Biochemist: How does a binder grip a patch that mixes exposed aromatic rings and methionines with charged loops? It has to cover the greasy parts without leaving polar groups stranded. That is the problem a nanobody faces on this bacterial DUF4160 domain-containing protein.

Target: MLILHRIDSLPNVVIIIEPSSENLTMPRVAFFFGISIYMYMDDHGIPHCHAMYGDFAGSFSLEDGEPLAGEMPPAQAKKIKIFILNNQVELLEKWHELSD

Starting nanobody: QVQLVESGGGSVQAGGSLRLSCAASGVTYYIDLMGWFRQAPGKQREFVAAIDGSGRSTYYADSVKGRFTITRDNAKNTMYLQMDSLKPEDTAVYYCNAIVMDPRGRPSIYWGQGTQVTVSS

Predicted complex (target, then binder):
């Protein structure tokens, strides 16, 4: 079970930690301001997460919070970067767990 | 083919109430989240509220917290947004959305066509 810290500058951040049925689901790692954060099993490349907001979807580096692919409005991208940097250790641990 | 159908929009005076509905059909595995976004003229579409697939976890934008309540009827695969104490700034097209998971854990996003809510002063 992954426990992440709340981001002080982003109200309504809810970190979702599902009891794992490790065979079936890639859990939503976080939800805040309408932004959904997912991490996929067996993903490759540098450690990253996938963010969804409205019609936008993008991937973001867990190492520096910068966008890697896709599109995200600047305001949401800033919130995603802050989330990643504030929870980096836990997110990188989850990445390595999912990549095994 | 997943379809989302909104209903319940309309016109109301400030201080009034409306209830929006969104019925989902064609879901073959499960819905991770359902929610509402809204778009006022000349503005970007913004998050309003969301509810998870269990119906137990709810999320609200600060601008609507305490006034709007999102609920879900799992037997009907239908989500509701009760909007109380409406203000003119709540005037917008409200869009139902859903994040639907497949068995491999891949999410897909679906949208309704939108329903107009107009709040007069």
């Amino acid at each position: 079970m992954l426990i992440l810290h709340r981001i002080d500058s982003l109200p309504n951040v809810v970190i979702i930690i599902e009891p794992s049925s490790e065979n079936l689901t890639m859990p939503r790692v976080a939800f805040f301001f309408g932004i959904s954060i997912y991490m996929y099993m067996d993903d490759h490349g540098i450690p990253h997460c996938h963010a969804m907001y409205g019609d936008f979807a993008g991937s973001f580096s867990l190492e520096d919070g910068e966008p890697l692919a896709g599109e995200m409005p600047p305001a949401q991208a800033k919130k995603i970067k802050i989330f990643i940097l504030n929870n980096q250790v836990e997110l990188l641990e989850k990445w390595h767990e999912l990549s095994d | 083919q997943v379809q989302l159908v909104e209903s319940g929009g309309g016109s109301v005076q400030a201080g009034g109430s409306l209830r929006l509905s969104c019925a989902a059909s064609g879901v073959t595995y499960y819905i991770d989240l359902m929610g509402w976004f809204r778009q006022a003229p000349g503005k970007q579409r913004e998050f309003v509220a969301a509810i998870d697939g269990s119906g137990r976890s709810t999320y609200y934008a600060d601008s609507v917290k305490g006034r709007f309540t999102i609920t879900r009827d799992n037997a009907k695969n239908t989500m509701y947004l009760q909007m109380d104490s409406l203000k003119p700034e709540d005037t917008a097209v409200y869009y139902c959305n859903a994040i639907v998971m497949d068995p491999r854990g891949r999410p897909s996003i679906y949208w309704g066509q939108g329903t107009q809510v107009t709040v007069s002063s």

Structural biologist: Every structure and outcome here is computed, not measured. Numbering runs sequentially along each chain, without an antibody scheme. In the starting model, the nanobody's CDR3 lies across target Y38, Y40 and M52, its CDR1 meets R28 and F31, and its framework covers Y53 to D55.

Biochemist: The first step is R106→W in CDR3, where the arginine rests against target Y40. What happens?

Structural biologist: Predicted binding is weaker, so the starting design remains the running best. The complex cannot be modelled reliably, so I can only suggest that a rigid indole fits less easily than a flexible, charged chain.

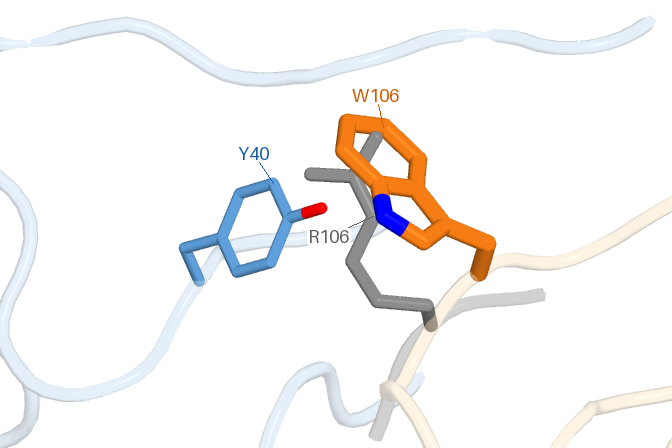
R106→W near target Y40, with the old side chain in gray, the new one in orange and target residues in blue. In every panel, a dashed line is a polar contact in that particular model; only those that persist from model to model count as bonds in the text.

Biochemist: What about I109→R, also in CDR3? The isoleucine touches target M52.

Structural biologist: This is a far better predicted binder and becomes the running best. Arginine keeps the M52 contact, reaches target D55, and hydrogen bonds to the backbone of G54, D55 and F56. Its long stem probably supplies packing while its charged tip satisfies backbone carbonyls in an acidic neighborhood.

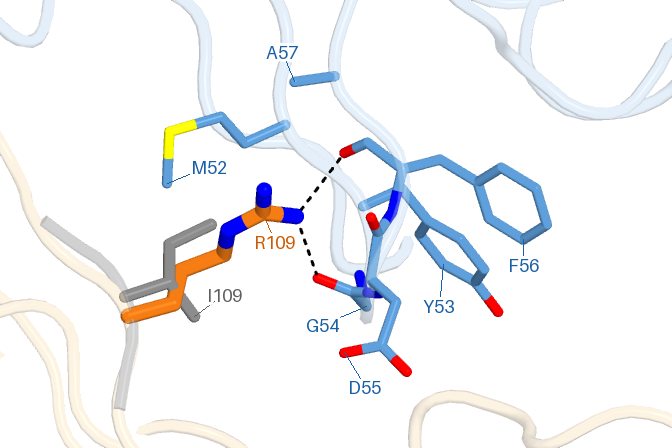
I109→R beside target M52 and the G54 to F56 stretch.

Biochemist: Next come Y30→S and R109→I together. Y30, in CDR1, grazes target T25, while R109 makes the contacts you just described.

Structural biologist: Predicted binding is much weaker, and no trustworthy pose emerges. Giving up the arginine's hydrogen bonds is a plausible cost, but the serine may contribute too.

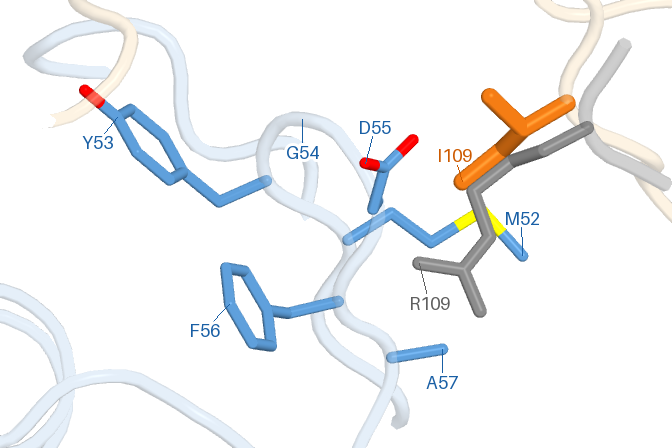
R109→I, one of the paired edits, near target M52, G54, D55 and F56.

Biochemist: The nanobody's L33, in CDR1, lies against target R28 and F31. How does L33→E fare?

Structural biologist: It is predicted to destabilize the complex severely, leaving the placement uncertain. A carboxylate might seem a natural partner for R28, but it would also sit by the ring of F31, where shedding water is probably costly.

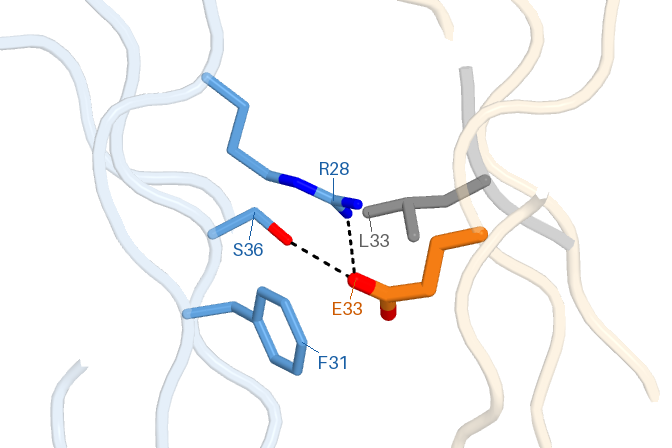
L33→E near target R28, F31 and S36.

Biochemist: And R109→M, replacing the arginine that spans target M52 and the G54 to F56 backbone?

Structural biologist: That gives a poorer predicted binder. Methionine retains only the M52 contact, and the nanobody's F47 also loses its packing with target Y53. A long chain without hydrogen bond donors seems to do only part of the job.

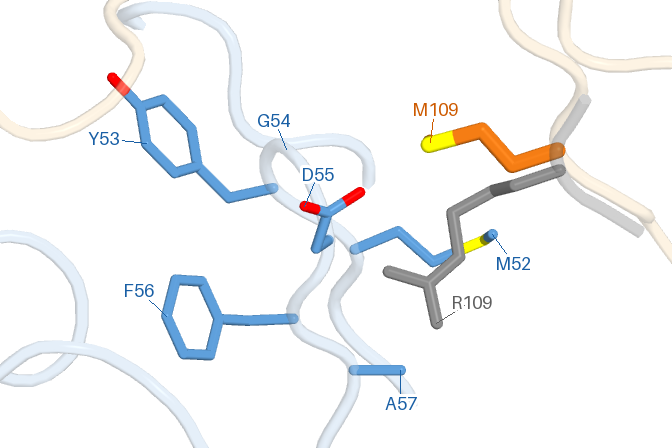
R109→M beside target M52, G54, D55 and F56.

Biochemist: What does L33→P do to the leucine's spot against target R28 and F31?

Structural biologist: Predicted binding is far weaker, with no dependable model of the complex. Proline is nonpolar, but it is shorter and lacks a backbone NH, so it may both miss the target and distort the nanobody.

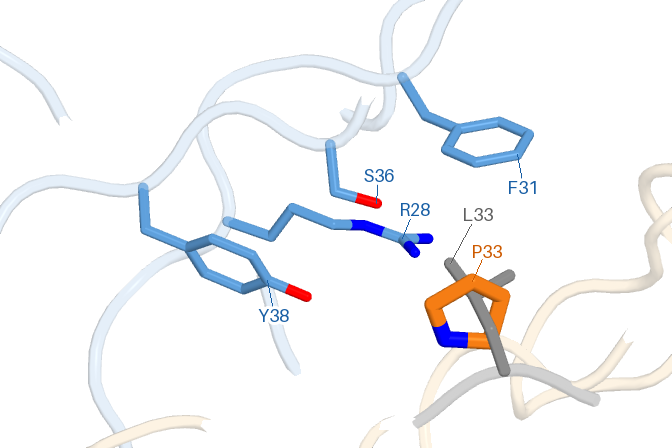
L33→P near target R28, F31, S36 and Y38.

Biochemist: Now D32→W with L33→F. In CDR1, D32 forms a salt bridge with target R28 and a hydrogen bond with Y38, and L33 touches R28 and F31.

Structural biologist: The pair makes a much poorer predicted binder, whose pose is unresolved. Tryptophan cannot make that salt bridge, and two large rings may crowd each other, but I cannot divide the blame between the edits.

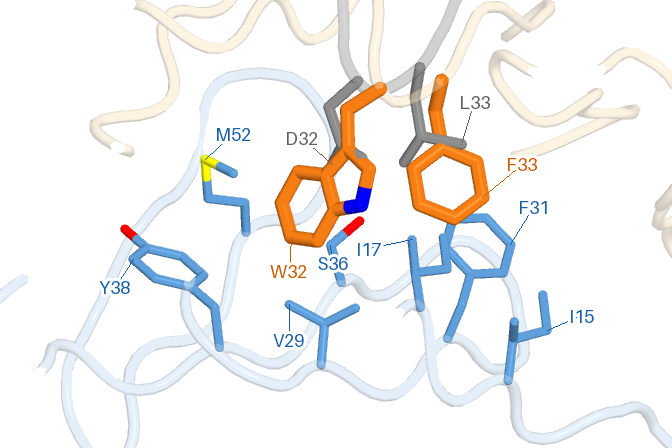
D32→W and L33→F, with target residues including F31, S36, Y38 and M52.

Biochemist: I51→Q changes a CDR2 residue that has no lasting contact with the target. Does it matter?

Structural biologist: It is predicted to stabilize the complex and joins R109 in the running best. The glutamine makes no consistent contact either, and neighboring A50 loses its contact with target F31. The contacts don't explain the gain, though an indirect effect on the shape of CDR2 is possible.

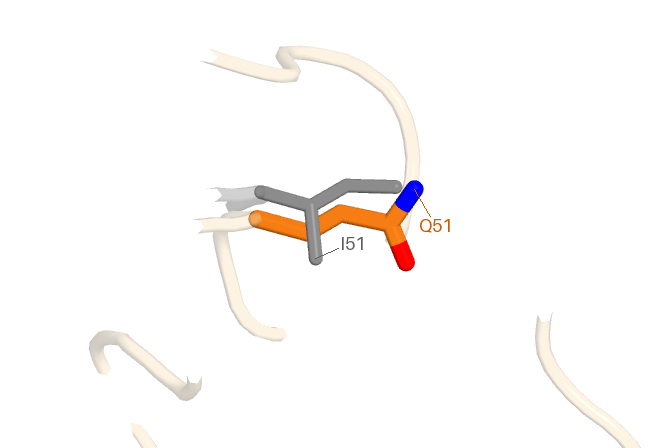
I51→Q, with no target residue close enough to be drawn.

Biochemist: How about L33→Q, a neutral polar group where leucine meets target R28 and F31?

Structural biologist: Predicted binding is much weaker. Glutamine still touches F31 and adds a hydrogen bond to target S36, while the nanobody's A50 regains F31, but the R28 contact goes. The new bond apparently cannot make up for leucine's nonpolar fit.

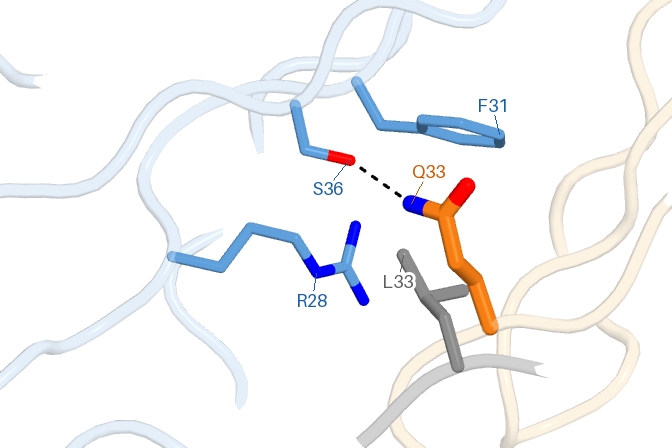
L33→Q among target R28, F31 and S36.

Biochemist: R109→K keeps the positive charge. The arginine touches target M52 and D55 and bonds to the G54 to F56 backbone. What is the result?

Structural biologist: Lysine yields a poorer predicted binder. It touches M52, G54 and D55 and bonds to the same backbone stretch, so the contacts alone don't account for the difference. Arginine's broad, flat guanidinium may offer better hydrogen bond geometry than a single ammonium group.

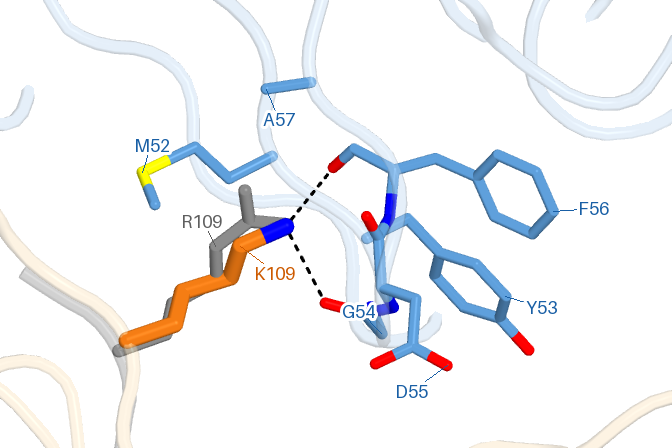
R109→K beside target M52, G54, D55 and F56.

Biochemist: The next step combines Y59→S in CDR2 with G105→L in CDR3. The tyrosine leans on target V14 and F31, and the glycine only brushes P27 and Y40.

Structural biologist: Predicted binding is stronger, and both edits enter the running best. The pose shifts. S59 keeps F31 and hydrogen bonds to the backbone of target F33, while L105 settles against target T25 and P27. The nanobody's A50 also picks up F31, and its I99 picks up M52. The smaller serine may allow a closer approach and the leucine may cover bare surface, but neither edit is tested alone.

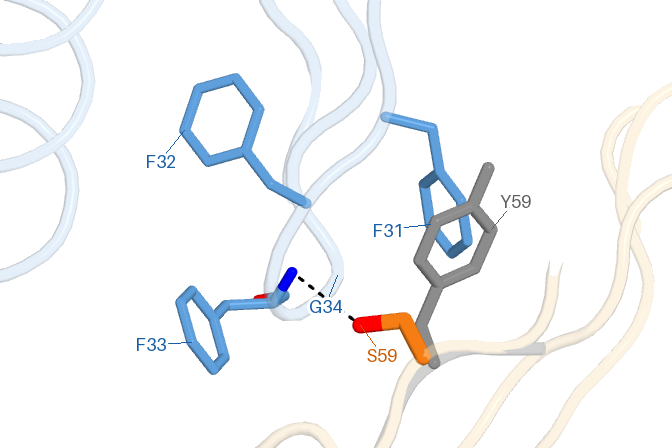
Y59→S near target F31 to G34, with the old binder laid onto the new pose.

Biochemist: With that new running best, L33→E comes up again. The leucine still contacts target R28 and F31.

Structural biologist: The edit is predicted to destabilize the complex, though less drastically than before. Glutamate hydrogen bonds to target S36 but loses both of leucine's contacts. The nanobody's D52 gains a salt bridge with R28, and both D52 and S57 reach F31. However, A50 loses F31, and I99 and R109 lose M52. The added polar bonds seem a poor trade for that packing.

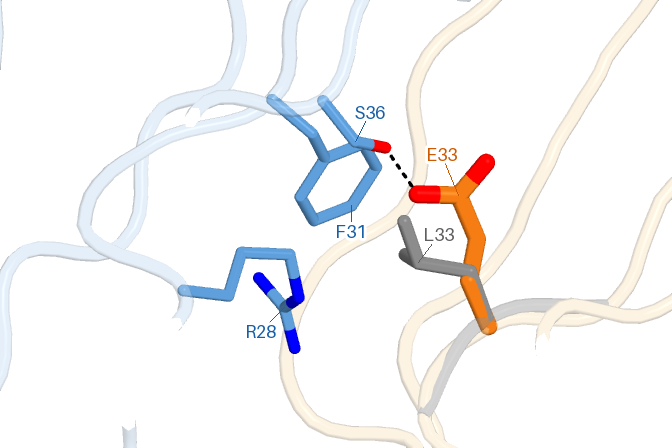
L33→E near target R28, F31 and S36, with the old binder laid onto the new pose.

Biochemist: What about T58→Y in CDR2? The threonine makes no persistent contact with the target.

Structural biologist: Predicted binding is about the same, so the running best keeps threonine. The tyrosine only skims target N12 and F31, and the nanobody's S57 takes over from A50 in touching F31. The ring probably buries too little surface to matter.

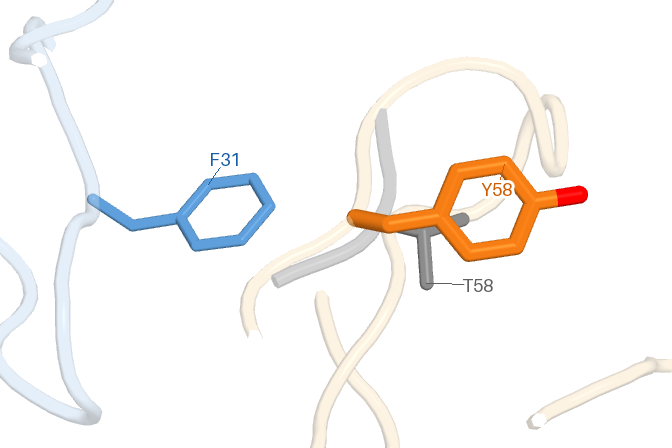
T58→Y near target F31, with the old binder laid onto the new pose.

Biochemist: And P103→S, at a CDR3 proline that stays largely clear of the target?

Structural biologist: It is a comparable predicted binder and is not carried forward. The pose moves, but serine finds no regular partner either. The loop appears not to depend on this proline's rigidity.

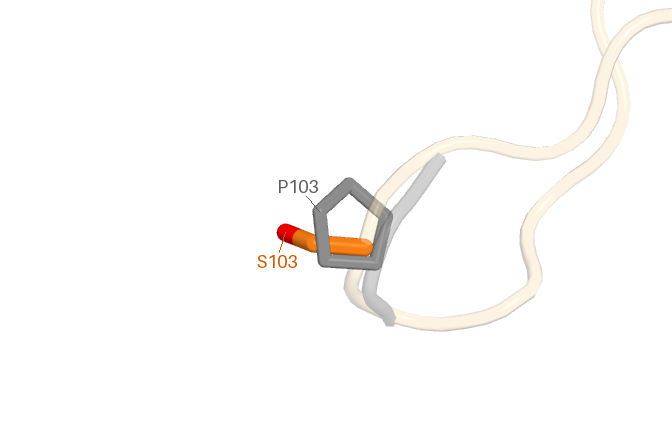
P103→S, with the old binder laid onto the new pose and no target residue close enough to be drawn.

Biochemist: L33→M puts another nonpolar chain where leucine touches target R28 and F31. How does it compare?

Structural biologist: Predicted binding is weaker. Methionine holds F31 but not R28. Elsewhere, the nanobody's D52 forms a salt bridge with R28 and L105 reaches target M26, while S59 loses its packing with F31. With the other edits here, this suggests that leucine's branched shape matters as well as its greasiness.

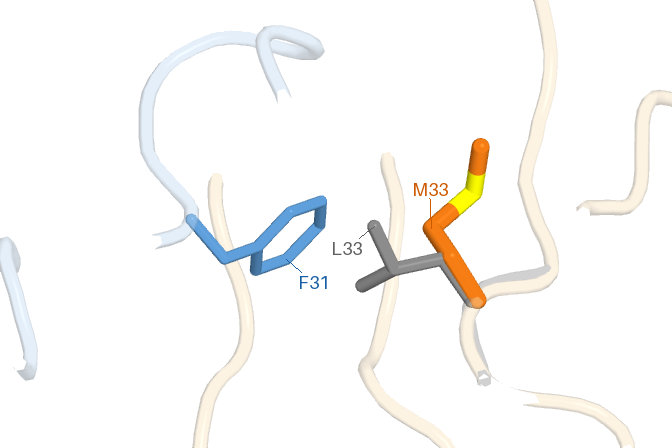
L33→M beside target F31, with the old binder laid onto the new pose.

Biochemist: In CDR3, P107 nestles against target Y38, Y40 and M52. What follows from P107→M?

Structural biologist: The complex is predicted to be strongly destabilized. Methionine keeps Y38 and M52 but trades Y40 for M26, and the pose shifts. The nanobody's I99 loses M52, and both M101 and L105 lose target P27. Proline likely fits the tyrosines compactly while holding the loop in a shape that positions its neighbors.

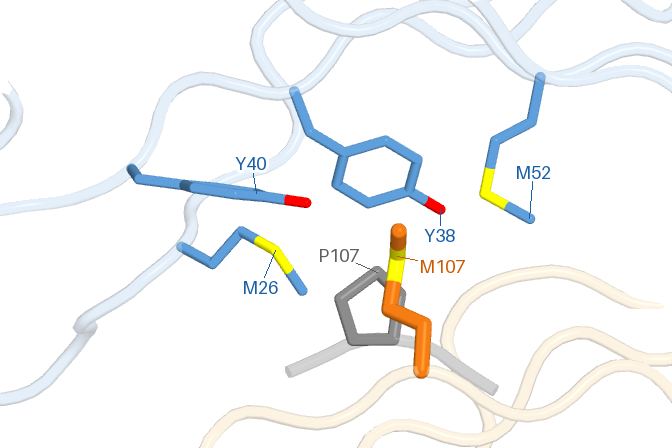
P107→M among target M26, Y38, Y40 and M52.

Biochemist: How does G53→N fare? This CDR2 glycine has no sustained contact with the target.

Structural biologist: Predicted binding is essentially unchanged, and the glycine stays. Asparagine doesn't engage the target either. The hydrogen bond from the nanobody's D32 to target Y38 disappears, which hints that this bond is not essential by itself.

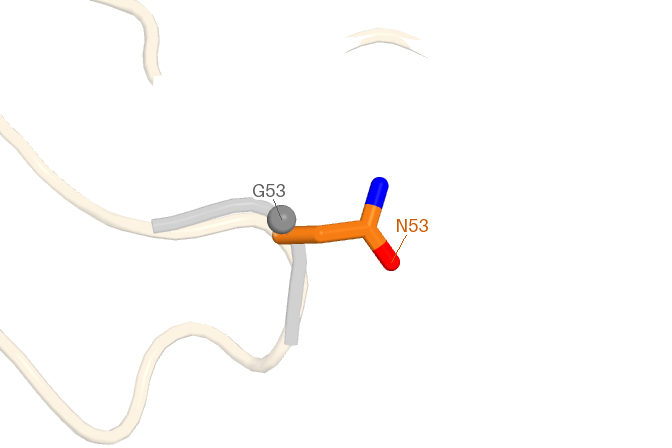
G53→N, with the old binder laid onto the new pose and no target residue close enough to be drawn.

Biochemist: And T28→N in CDR1, where the threonine has no settled partner on the target?

Structural biologist: It is predicted neither to stabilize nor to destabilize the complex appreciably, and it is not kept. Asparagine also stays off the target, though the nanobody's I99 loses M52. Exchanging small polar residues away from the interface seems to matter little.

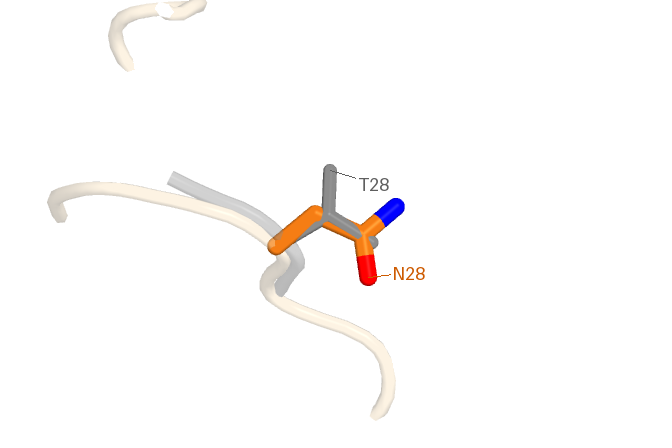
T28→N, with the old binder laid onto the new pose and no target residue close enough to be drawn.

Biochemist: Which design is best overall?

Structural biologist: The one carrying I51→Q, Y59→S, G105→L and I109→R. It is a far better predicted binder than the starting nanobody, and its interface is modelled with confidence.

Final nanobody: QVQLVESGGGSVQAGGSLRLSCAASGVTYYIDLMGWFRQAPGKQREFVAAQDGSGRSTSYADSVKGRFTITRDNAKNTMYLQMDSLKPEDTAVYYCNAIVMDPRLRPSRYWGQGTQVTVSS

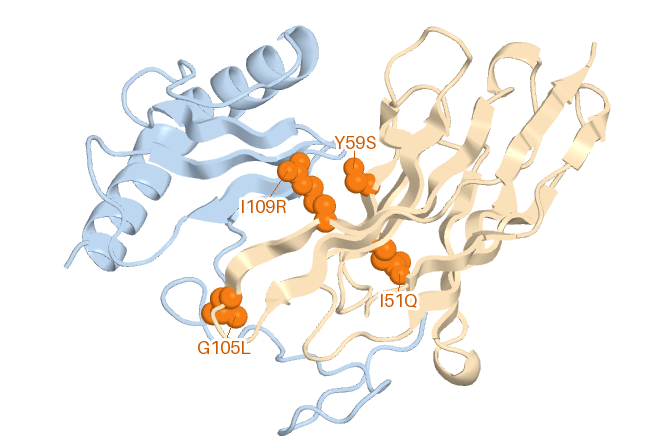
The whole final complex, with the target in pale blue, the binder in pale orange and the side chains that differ from the start as orange spheres.

Biochemist: So what does this target want from a binder?

Structural biologist: The predictions favor close nonpolar packing with a few well-placed polar anchors. On the nanobody, they favor arginine at 109 to span target M52 and bond to the G54 to F56 backbone, leucine at 33 against R28 and F31, and proline at 107 against Y38, Y40 and M52. Serine at 59 and leucine at 105 are favored as a pair, and glutamine at 51 for reasons that remain unclear.

The modelled interface also uses the nanobody's acidic D32 opposite target R28, its aromatic F37, F47 and W111 over F31 to G34 and Y53 to D55, and its basic R45 opposite D55, though none of these is edited alone. The predictions argue against polar residues or proline at 33, tryptophan at 106, and a long, flexible chain at 107. Even lookalikes, methionine at 33 and lysine at 109, fall short, so shape appears to count as much as chemical class.